# Fitting a nanobody to a DUF2958 protein

How does a binder grip a surface where greasy and charged side chains sit side by side? Covering the greasy ones releases ordered water, but covering a charge is costly unless a partner is supplied. That is the problem at this site, formed largely by strands, on a DUF2958 domain-containing protein from Flavobacteriaceae.

Target sequence: MKLINDELTKRFKEVGRQNKNPLVIAKFFDPAGSATWYATEYDGETNICFGYVTGLAFDEWGSFSITELEAIKRPFGLTIERDIHFKEIPFNTLMNTNF

Starting nanobody: QVQLVESGGGLVQAGGSLRLSCAASGRTSDIDVIGWFRQAPGKEREIVGAIYLLFDRPYYADSVRGRVTISRDYAQNTVYLQMNSLKPEDTAVYYCAARTKVFAGSIRDPSNYDYWGQGTQVTVSS

Co-folded model of the target and the binder:
């Protein structure tokens, strides 16, 4: 699945660089596991996001490659997916509703 | 194919400040993270802080939060660790390290770093 479309690329560009309590613009998840990627910034030249990652060894901020996420193969032909129902939300607000 | 050289270590009195430098050379465009680690005698290496170079986003370990700042000189390919309010407990060899693989796990884990400097001694006297 293509995780970042032209509309998202435009939206990441409009929001730009963020600071405290950043807007979470997109959510990607592993449908066969617990990993979730909450993206706040995106660099279109490298296809790399900055965001908050949960459901791996640590819940932490970091860089992650969209190219690498799109290449992940899971059981039964599953791949990493974009949550198409996700609405932009400030990170601290997201934390209060999910953490 | 990345070389890292630390400098700026030395002896300082408690309450003092010190700025460490990490000069990077070689294939520096492949670096995702520059991390600062320290190792006191008889202890394991622990992260002090790091910076995600593409996004200019720093991370600081809880043990030093509020006392250190990471900054960069893009022209010289150098990352700085400014340490203030130094304590005898900060005495250690300080290393800079480079991670070249995005999606390689936690920035806290030394095994996720591909290149290491030689280390610079920081000694904080009472």
């Amino acid at each position: 699945m293509k995780l970042i479309n032209d509309e998202l690329t435009k939206r990441f560009k409009e929001v730009g660089r963020q600071n405290k309590n950043p807007l979470v613009i997109a959510k990607f998840f592993d449908p066969a596991g617990s990993a979730t990627w909450y993206a706040t910034e995106y660099d279109g030249e490298t296809n790399i996001c900055f965001g908050y990652v949960t459901g791996l060894a640590f819940d932490e901020w970091g860089s992650f490659s969209i190219t690498e996420l799109e290449a992940i193969k899971r059981p039964f032909g599953l791949t990493i997916e974009r949550d198409i129902h996700f609405k932009e939300i400030p990170f601290n607000t997201l934390m209060n509703t999910n953490f | 194919q990345v070389q890292l050289v630390e400098s700026g270590g030395g002896l300082v009195q408690a309450g003092g400040s010190l700025r460490l430098s990490c000069a990077a050379s070689g294939r520096t465009s492949d670096i995702d993270v520059i991390g600062w680690f320290r190792q006191a005698p008889g202890k394991e290496r622990e992260i002090v802080g790091a910076i995600y170079l593409l996004f200019d986003r720093p991370y600081y370990a809880d043990s030093v939060r509020g006392r250190v700042t990471i900054s960069r000189d893009y022209a010289q390919n150098t990352v700085y660790l400014q340490m203030n309010s130094l304590k005898p407990e900060d005495t250690a060899v300080y290393y800079c390290a480079a991670r070249t693989k995005v999606f390689a796990g936690s920035i806290r884990d030394p095994s996720n770093y591909d290149y290491w400097g030689q280390g610079t001694q920081v000694t904080v006297s009472s």

Residues are numbered sequentially along each chain, without an antibody numbering scheme. All structures and effects here come from computer predictions of the interface, and none is measured. Each step mutates the best design so far, and only improvements are carried forward.

## Step 1: tyrosine 52 to glutamate

The binder's Tyr52, in CDR2, lies against the target's Phe50, Gly62 and Ser63 and hydrogen-bonds to the Trp61 backbone. Would glutamate leave predicted binding unaffected?

Result: No, predicted binding drops. Glu52 hydrogen-bonds to Ser63 but loses Phe50 and Trp61, and the binder's Arg57 now sits near the target's like-charged Arg17. The new polar contacts apparently cannot replace the ring.

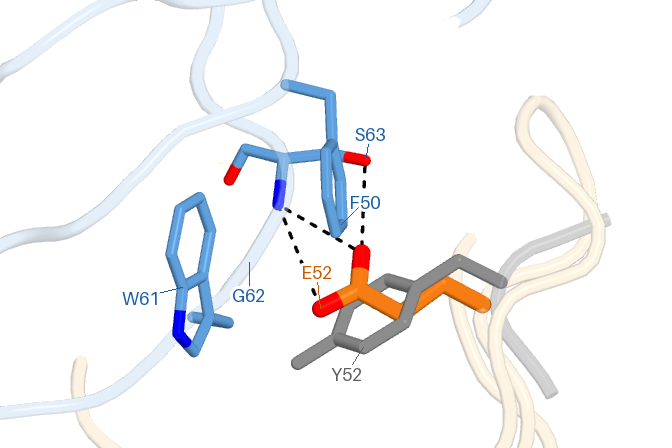
Tyrosine 52 to glutamate beside the target's Phe50, Trp61, Gly62 and Ser63, with the old side chain gray, the new one orange and target residues blue. In every panel, a dashed line is a polar contact in that particular model; the text goes by what most predictions agree on, which may be fewer bonds.

## Step 2: phenylalanine 55 to glutamate

The binder's Phe55, also in CDR2, rests on the target's Glu41, Ile48, Cys49 and Phe50. What is glutamate likely to do to binding?

Result: Likely diminish it greatly. No reliable bound arrangement emerges. Putting an acid on a largely greasy patch, next to Glu41, is a plausible cause.

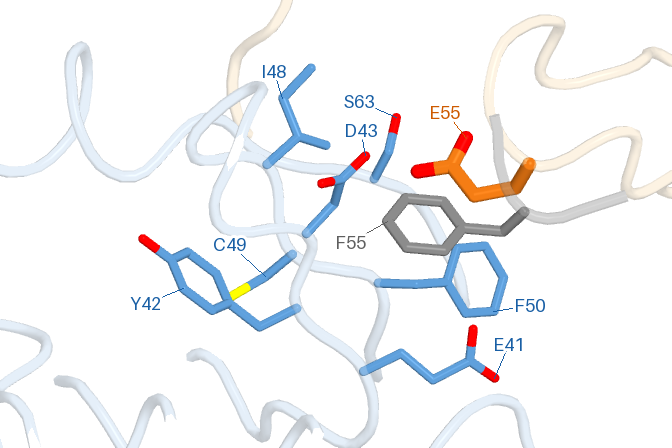
Phenylalanine 55 to glutamate, with the target's Glu41, Ile48, Cys49 and Phe50.

## Step 3: arginine 57 to glutamate

The binder's Arg57, in CDR2, forms a salt bridge with the target's Glu41 and leans on Phe50. Does glutamate reduce predicted affinity?

Result: Yes, predicted affinity falls sharply. Glu57 still touches Phe50 but now faces Glu41 with the same charge, probably turning attraction into repulsion.

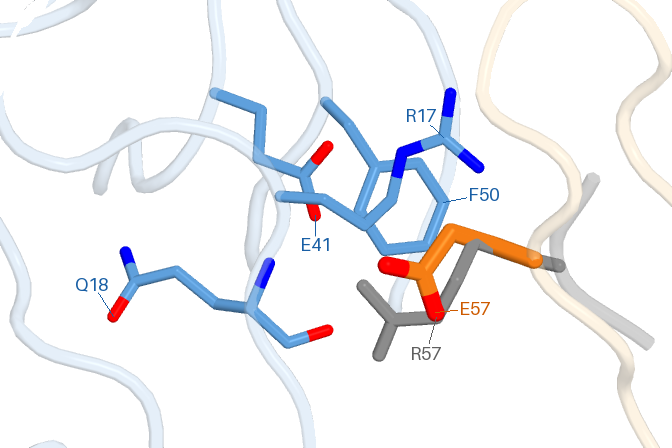
Arginine 57 to glutamate, with the target's Arg17, Glu41 and Phe50.

## Step 4: phenylalanine 103 to tyrosine

The binder's Phe103, in CDR3, nestles against the target's Trp37, Leu69 and Ile72. Is the tyrosine variant worth pursuing for binding?

Result: Not for binding, which is predicted to be about the same. Tyr103 keeps the same neighbors, so the added hydroxyl seems tolerated without being useful.

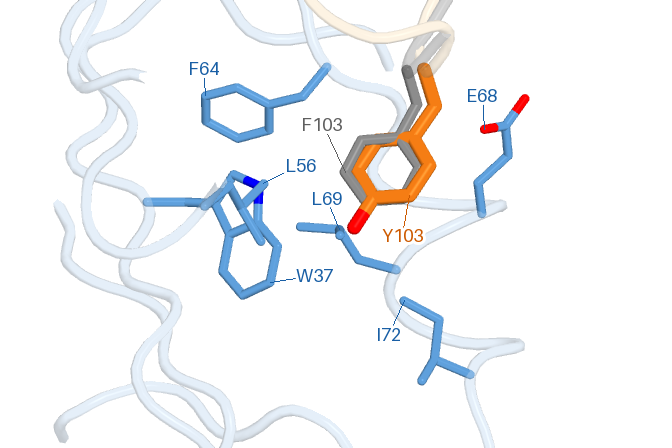
Phenylalanine 103 to tyrosine, with the target's Trp37, Leu69 and Ile72.

## Step 5: phenylalanine 55 to lysine

The binder's Phe55 touches the target's acidic Glu41 as well as the patch around Ile48 and Phe50. Would lysine leave modelled binding unaffected?

Result: No, modelled binding drops steeply, and the nanobody cannot be placed with confidence. Since both charges fare badly, the lost ring probably matters more than the sign of the charge.

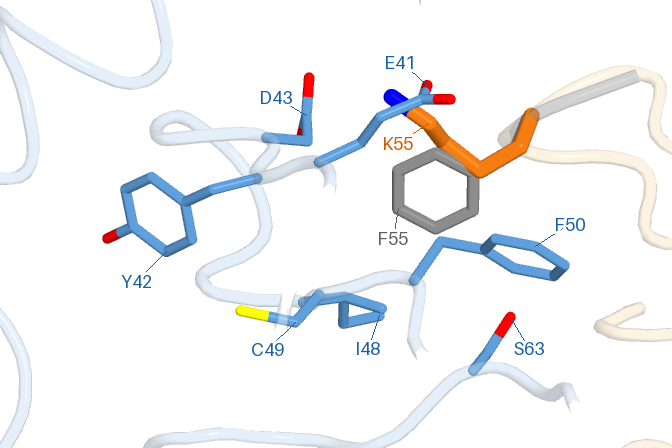
Phenylalanine 55 to lysine, laid onto the earlier design's pose, with the target's Glu41, Asp43, Ile48 and Phe50.

## Step 6: phenylalanine 55 to valine

Valine offers a small, branched hydrocarbon where the binder's Phe55 covers the target's Ile48, Cys49 and Phe50. What is it likely to do to binding?

Result: Likely weaken it severely, with the docking again uncertain. Being nonpolar is apparently not enough, and valine may be too short to span the patch.

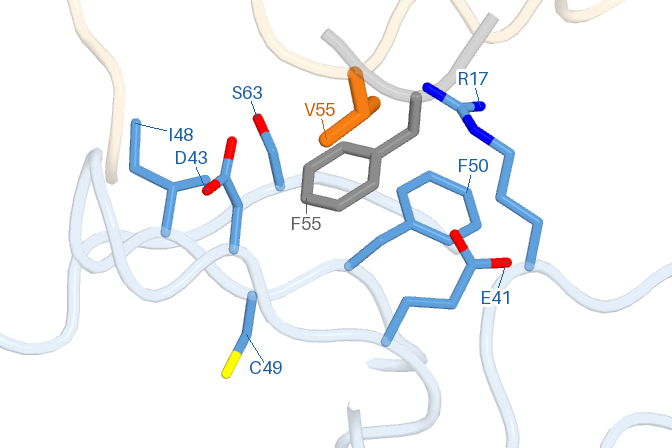
Phenylalanine 55 to valine, with the target's Glu41, Ile48, Cys49 and Phe50.

## Step 7: aspartate 32 to tyrosine

The binder's Asp32, in CDR1, only grazes the target's Ser63. Does tyrosine reduce predicted affinity?

Result: No, predicted affinity holds about steady. Tyr32 reaches the target's Ile48, but the binder's Leu54 and Phe55 already touch that residue, so further cover may add little.

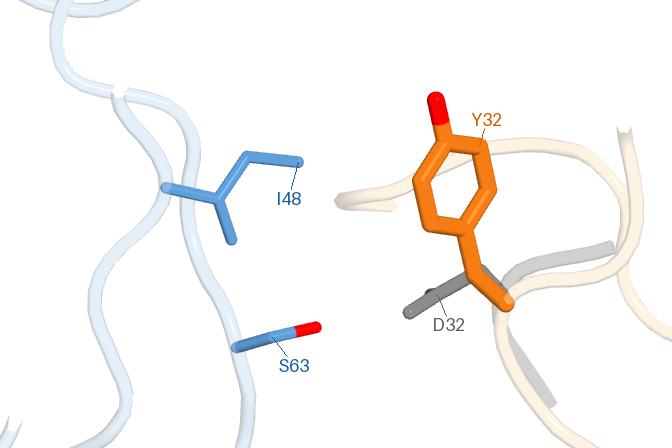
Aspartate 32 to tyrosine, with the target's Ile48 and Ser63.

## Step 8: phenylalanine 103 to isoleucine

This mutation removes the binder ring that meets the target's Trp37, Leu69 and Ile72. Is the variant worth pursuing for binding?

Result: Not for binding, which is computed to be essentially unchanged. Ile103 gives up those contacts and merely brushes the target's Glu68, suggesting that this design depends little on the ring.

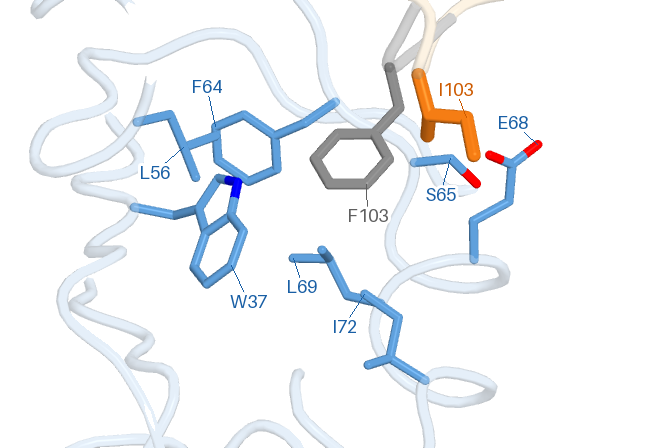
Phenylalanine 103 to isoleucine, with the target's Trp37, Glu68, Leu69 and Ile72.

## Step 9: arginine 108 to glutamine

The binder's Arg108, in CDR3, makes a salt bridge with the target's Glu60. Would neutral glutamine leave predicted binding unaffected?

Result: Yes, it is predicted to be essentially unaffected. Gln108 hardly reaches Glu60. The bridge may be worth little, as often happens when water competes for both charges.

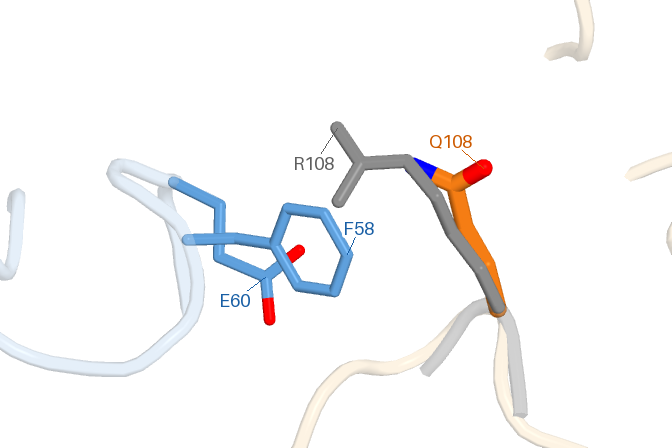
Arginine 108 to glutamine, with the target's Phe58 and Glu60.

## Step 10: tyrosine 52 to arginine

The binder's Tyr52 combines a ring against the target's Phe50, Gly62 and Ser63 with a hydrogen bond to the Trp61 backbone. What is arginine likely to do to binding?

Result: Likely diminish it greatly. Arg52 loses Ser63 but keeps the rest, and the binder's Arg57 again nears the target's Arg17. The contacts hardly explain so large a drop, though this spot may suit a neutral ring better than either charge.

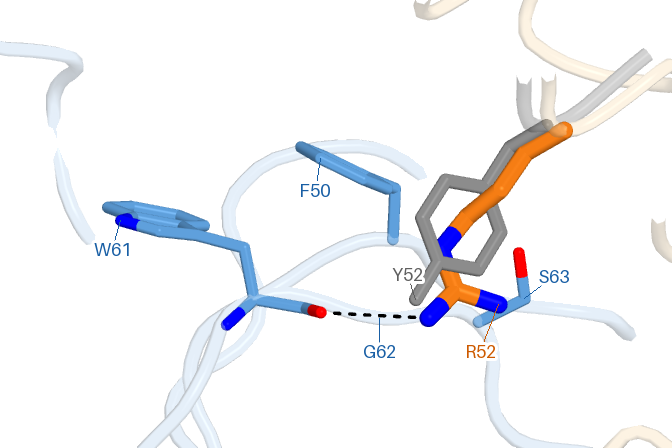
Tyrosine 52 to arginine, with the target's Phe50, Trp61, Gly62 and Ser63.

## Step 11: phenylalanine 55 to leucine

Leucine comes closer than valine to the bulk of the binder's Phe55, which covers the target's Glu41, Ile48, Cys49 and Phe50. Does it reduce predicted affinity?

Result: Yes, predicted affinity plunges, and no trustworthy complex emerges. Taken together, the replacements here suggest that the patch needs a broad, flat aromatic face.

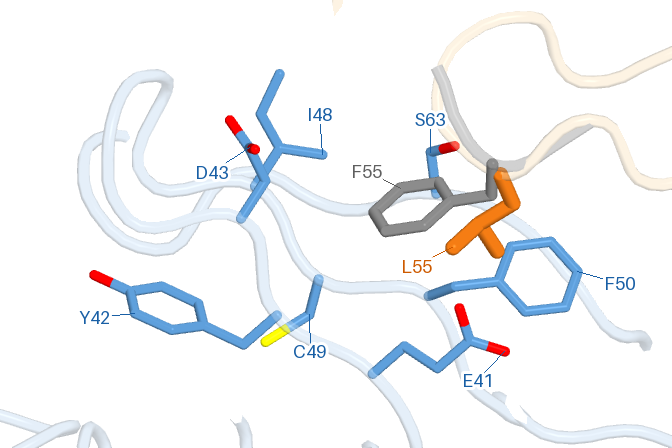
Phenylalanine 55 to leucine, laid onto the earlier design's pose, with the target's Glu41, Ile48, Cys49 and Phe50.

## Step 12: leucine 54 to glutamate

The binder's Leu54, in CDR2, sits against the target's Asp43 and Ile48. Is the glutamate variant worth pursuing for binding?

Result: No, it is predicted to bind far worse, with no dependable placement. An acid would presumably repel Asp43 and make a poor cover for Ile48.

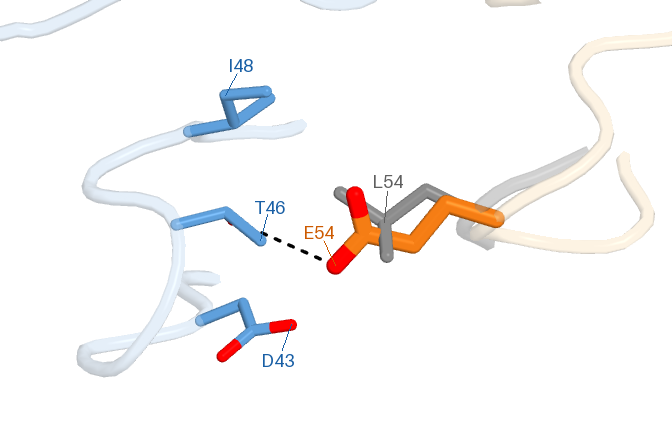
Leucine 54 to glutamate, with the target's Asp43, Thr46 and Ile48.

## Step 13: leucine 54 to aspartate

Aspartate branches much like the binder's Leu54, which touches the target's Asp43 and Ile48, but it is charged. Would it leave computed binding unaffected?

Result: No, computed binding drops heavily, and the bound orientation is again uncertain. A similar outline does not seem to make up for negative charge beside Asp43.

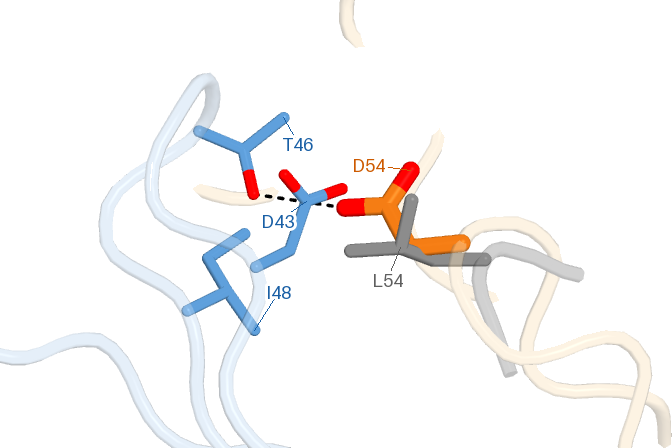
Leucine 54 to aspartate, with the target's Asp43, Thr46 and Ile48.

## Step 14: arginine 108 to lysine

Lysine keeps the positive charge with which the binder's Arg108 pairs with the target's Glu60, but has a smaller tip. What is it likely to do to binding?

Result: Likely enhance it, and this becomes the best design so far. Lys108 has no lasting contact with the target. Instead, the binder's backbone gains hydrogen bonds, from Ile107 to the target's Glu60 and from Phe55 to the target's Arg17.

The Arg17 bond also appears in both weaker position 52 variants, so the Glu60 bond is the better candidate. The loop may settle differently, although the contacts do not explain why lysine helps where glutamine does not.

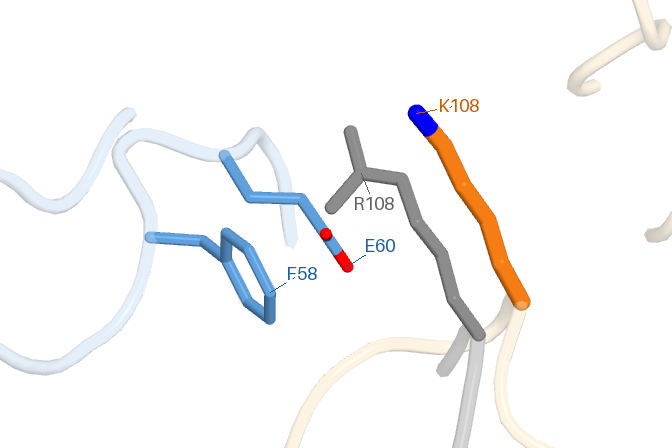
Arginine 108 to lysine, with the target's Phe58 and Glu60.

## Step 15: valine 102 to proline

In the design carrying Lys108, the binder's Val102, in CDR3, rests on the target's Ser63. Does proline reduce predicted affinity?

Result: No, predicted affinity increases, and Pro102 joins Lys108 in the best design so far. It keeps Ser63 and also reaches the target's Ile48. Since Tyr32 reached Ile48 without benefit, proline's stiffening of the loop may matter too.

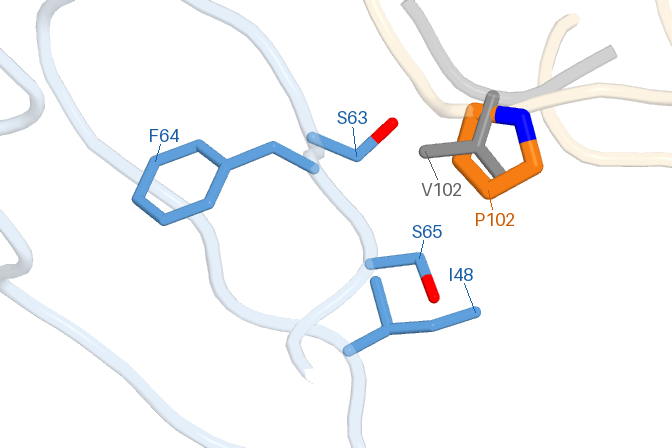
Valine 102 to proline, with the target's Ile48, Ser63, Phe64 and Ser65.

## Step 16: leucine 54 to tyrosine

With Pro102 and Lys108 in place, the binder's Leu54 touches the target's Asp43, Thr46 and Ile48. Is the tyrosine variant worth pursuing for binding?

Result: No, it is predicted to bind worse. Tyr54 keeps Thr46 and Ile48, while Asp43 now meets the binder's Phe55. The binder's Arg99 gains a hydrogen bond to the target's Ser63, but its Arg57 comes close to the target's Arg17. The larger ring may nudge the loop out of its preferred fit.

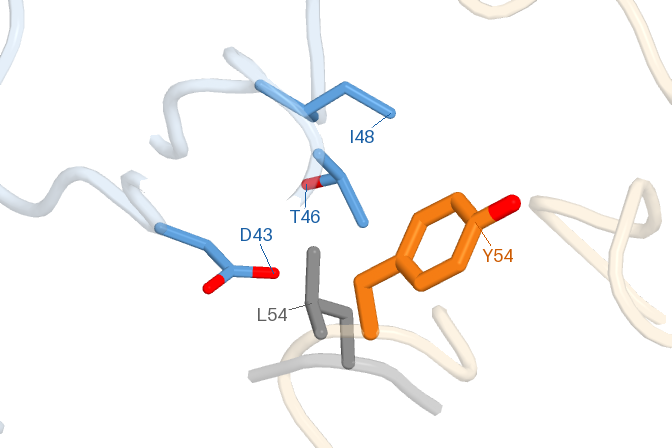
Leucine 54 to tyrosine, with the target's Asp43, Thr46 and Ile48.

## Step 17: phenylalanine 103 to leucine

The binder's Phe103, now following Pro102, still lies against the target's Trp37, Leu69 and Ile72. Would leucine leave predicted binding unaffected?

Result: No, predicted binding drops. Leu103 touches the target's Glu68 and Leu69 but loses Trp37 and Ile72. The binder's Pro102 also leaves the target's Ile48, and its Arg57 nears the target's Arg17. Isoleucine was tolerated in the starting design, so the difference could lie in side-chain shape or in the altered loop.

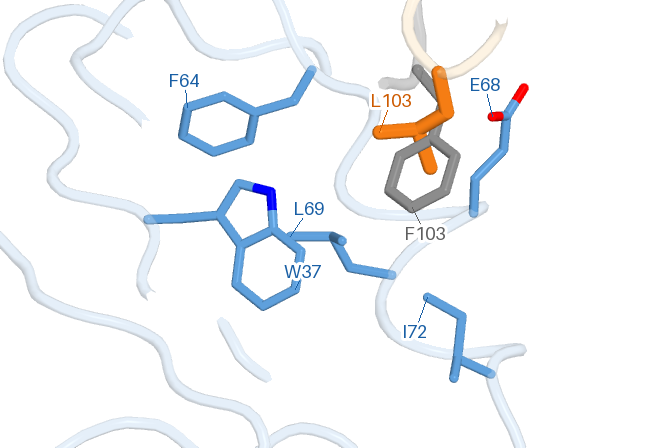
Phenylalanine 103 to leucine, with the target's Trp37, Glu68, Leu69 and Ile72.

## The best design

The best design overall carries arginine 108 to lysine and valine 102 to proline. It is predicted to bind far better than the starting nanobody, though confidence in its modelled interface is only moderate.

Final sequence: QVQLVESGGGLVQAGGSLRLSCAASGRTSDIDVIGWFRQAPGKEREIVGAIYLLFDRPYYADSVRGRVTISRDYAQNTVYLQMNSLKPEDTAVYYCAARTKPFAGSIKDPSNYDYWGQGTQVTVSS

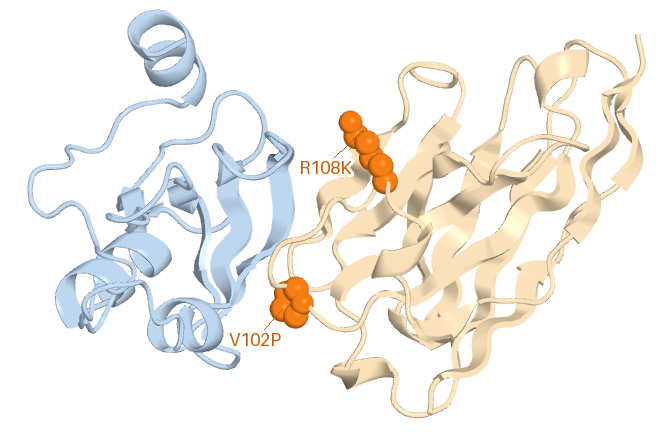
The whole final complex, with the target pale blue, the binder pale orange and the side chains that differ from the start as orange spheres.

## What this target wants

The predictions favor a CDR2 that covers the strand surface around the target's Ile48 and Phe50. That means phenylalanine at binder position 55, tyrosine at 52 and a medium-sized nonpolar leucine at 54, with arginine at 57 to pair with the target's Glu41.

In CDR3, they favor proline at 102, against the target's Ile48 and Ser63, and lysine at 108, where a salt bridge to the target's Glu60 appears dispensable. Position 103 is more forgiving, but an aromatic ring facing the target's Trp37, Leu69 and Ile72 is the safer choice. Enlarging position 32 to tyrosine brings no predicted gain.

The changes they argue against are acids at binder positions 54 and 57, near the target's Asp43 and Glu41, either charge at 52 or 55, smaller aliphatic side chains at 55, tyrosine at 54, and leucine at 103 in the improved loop.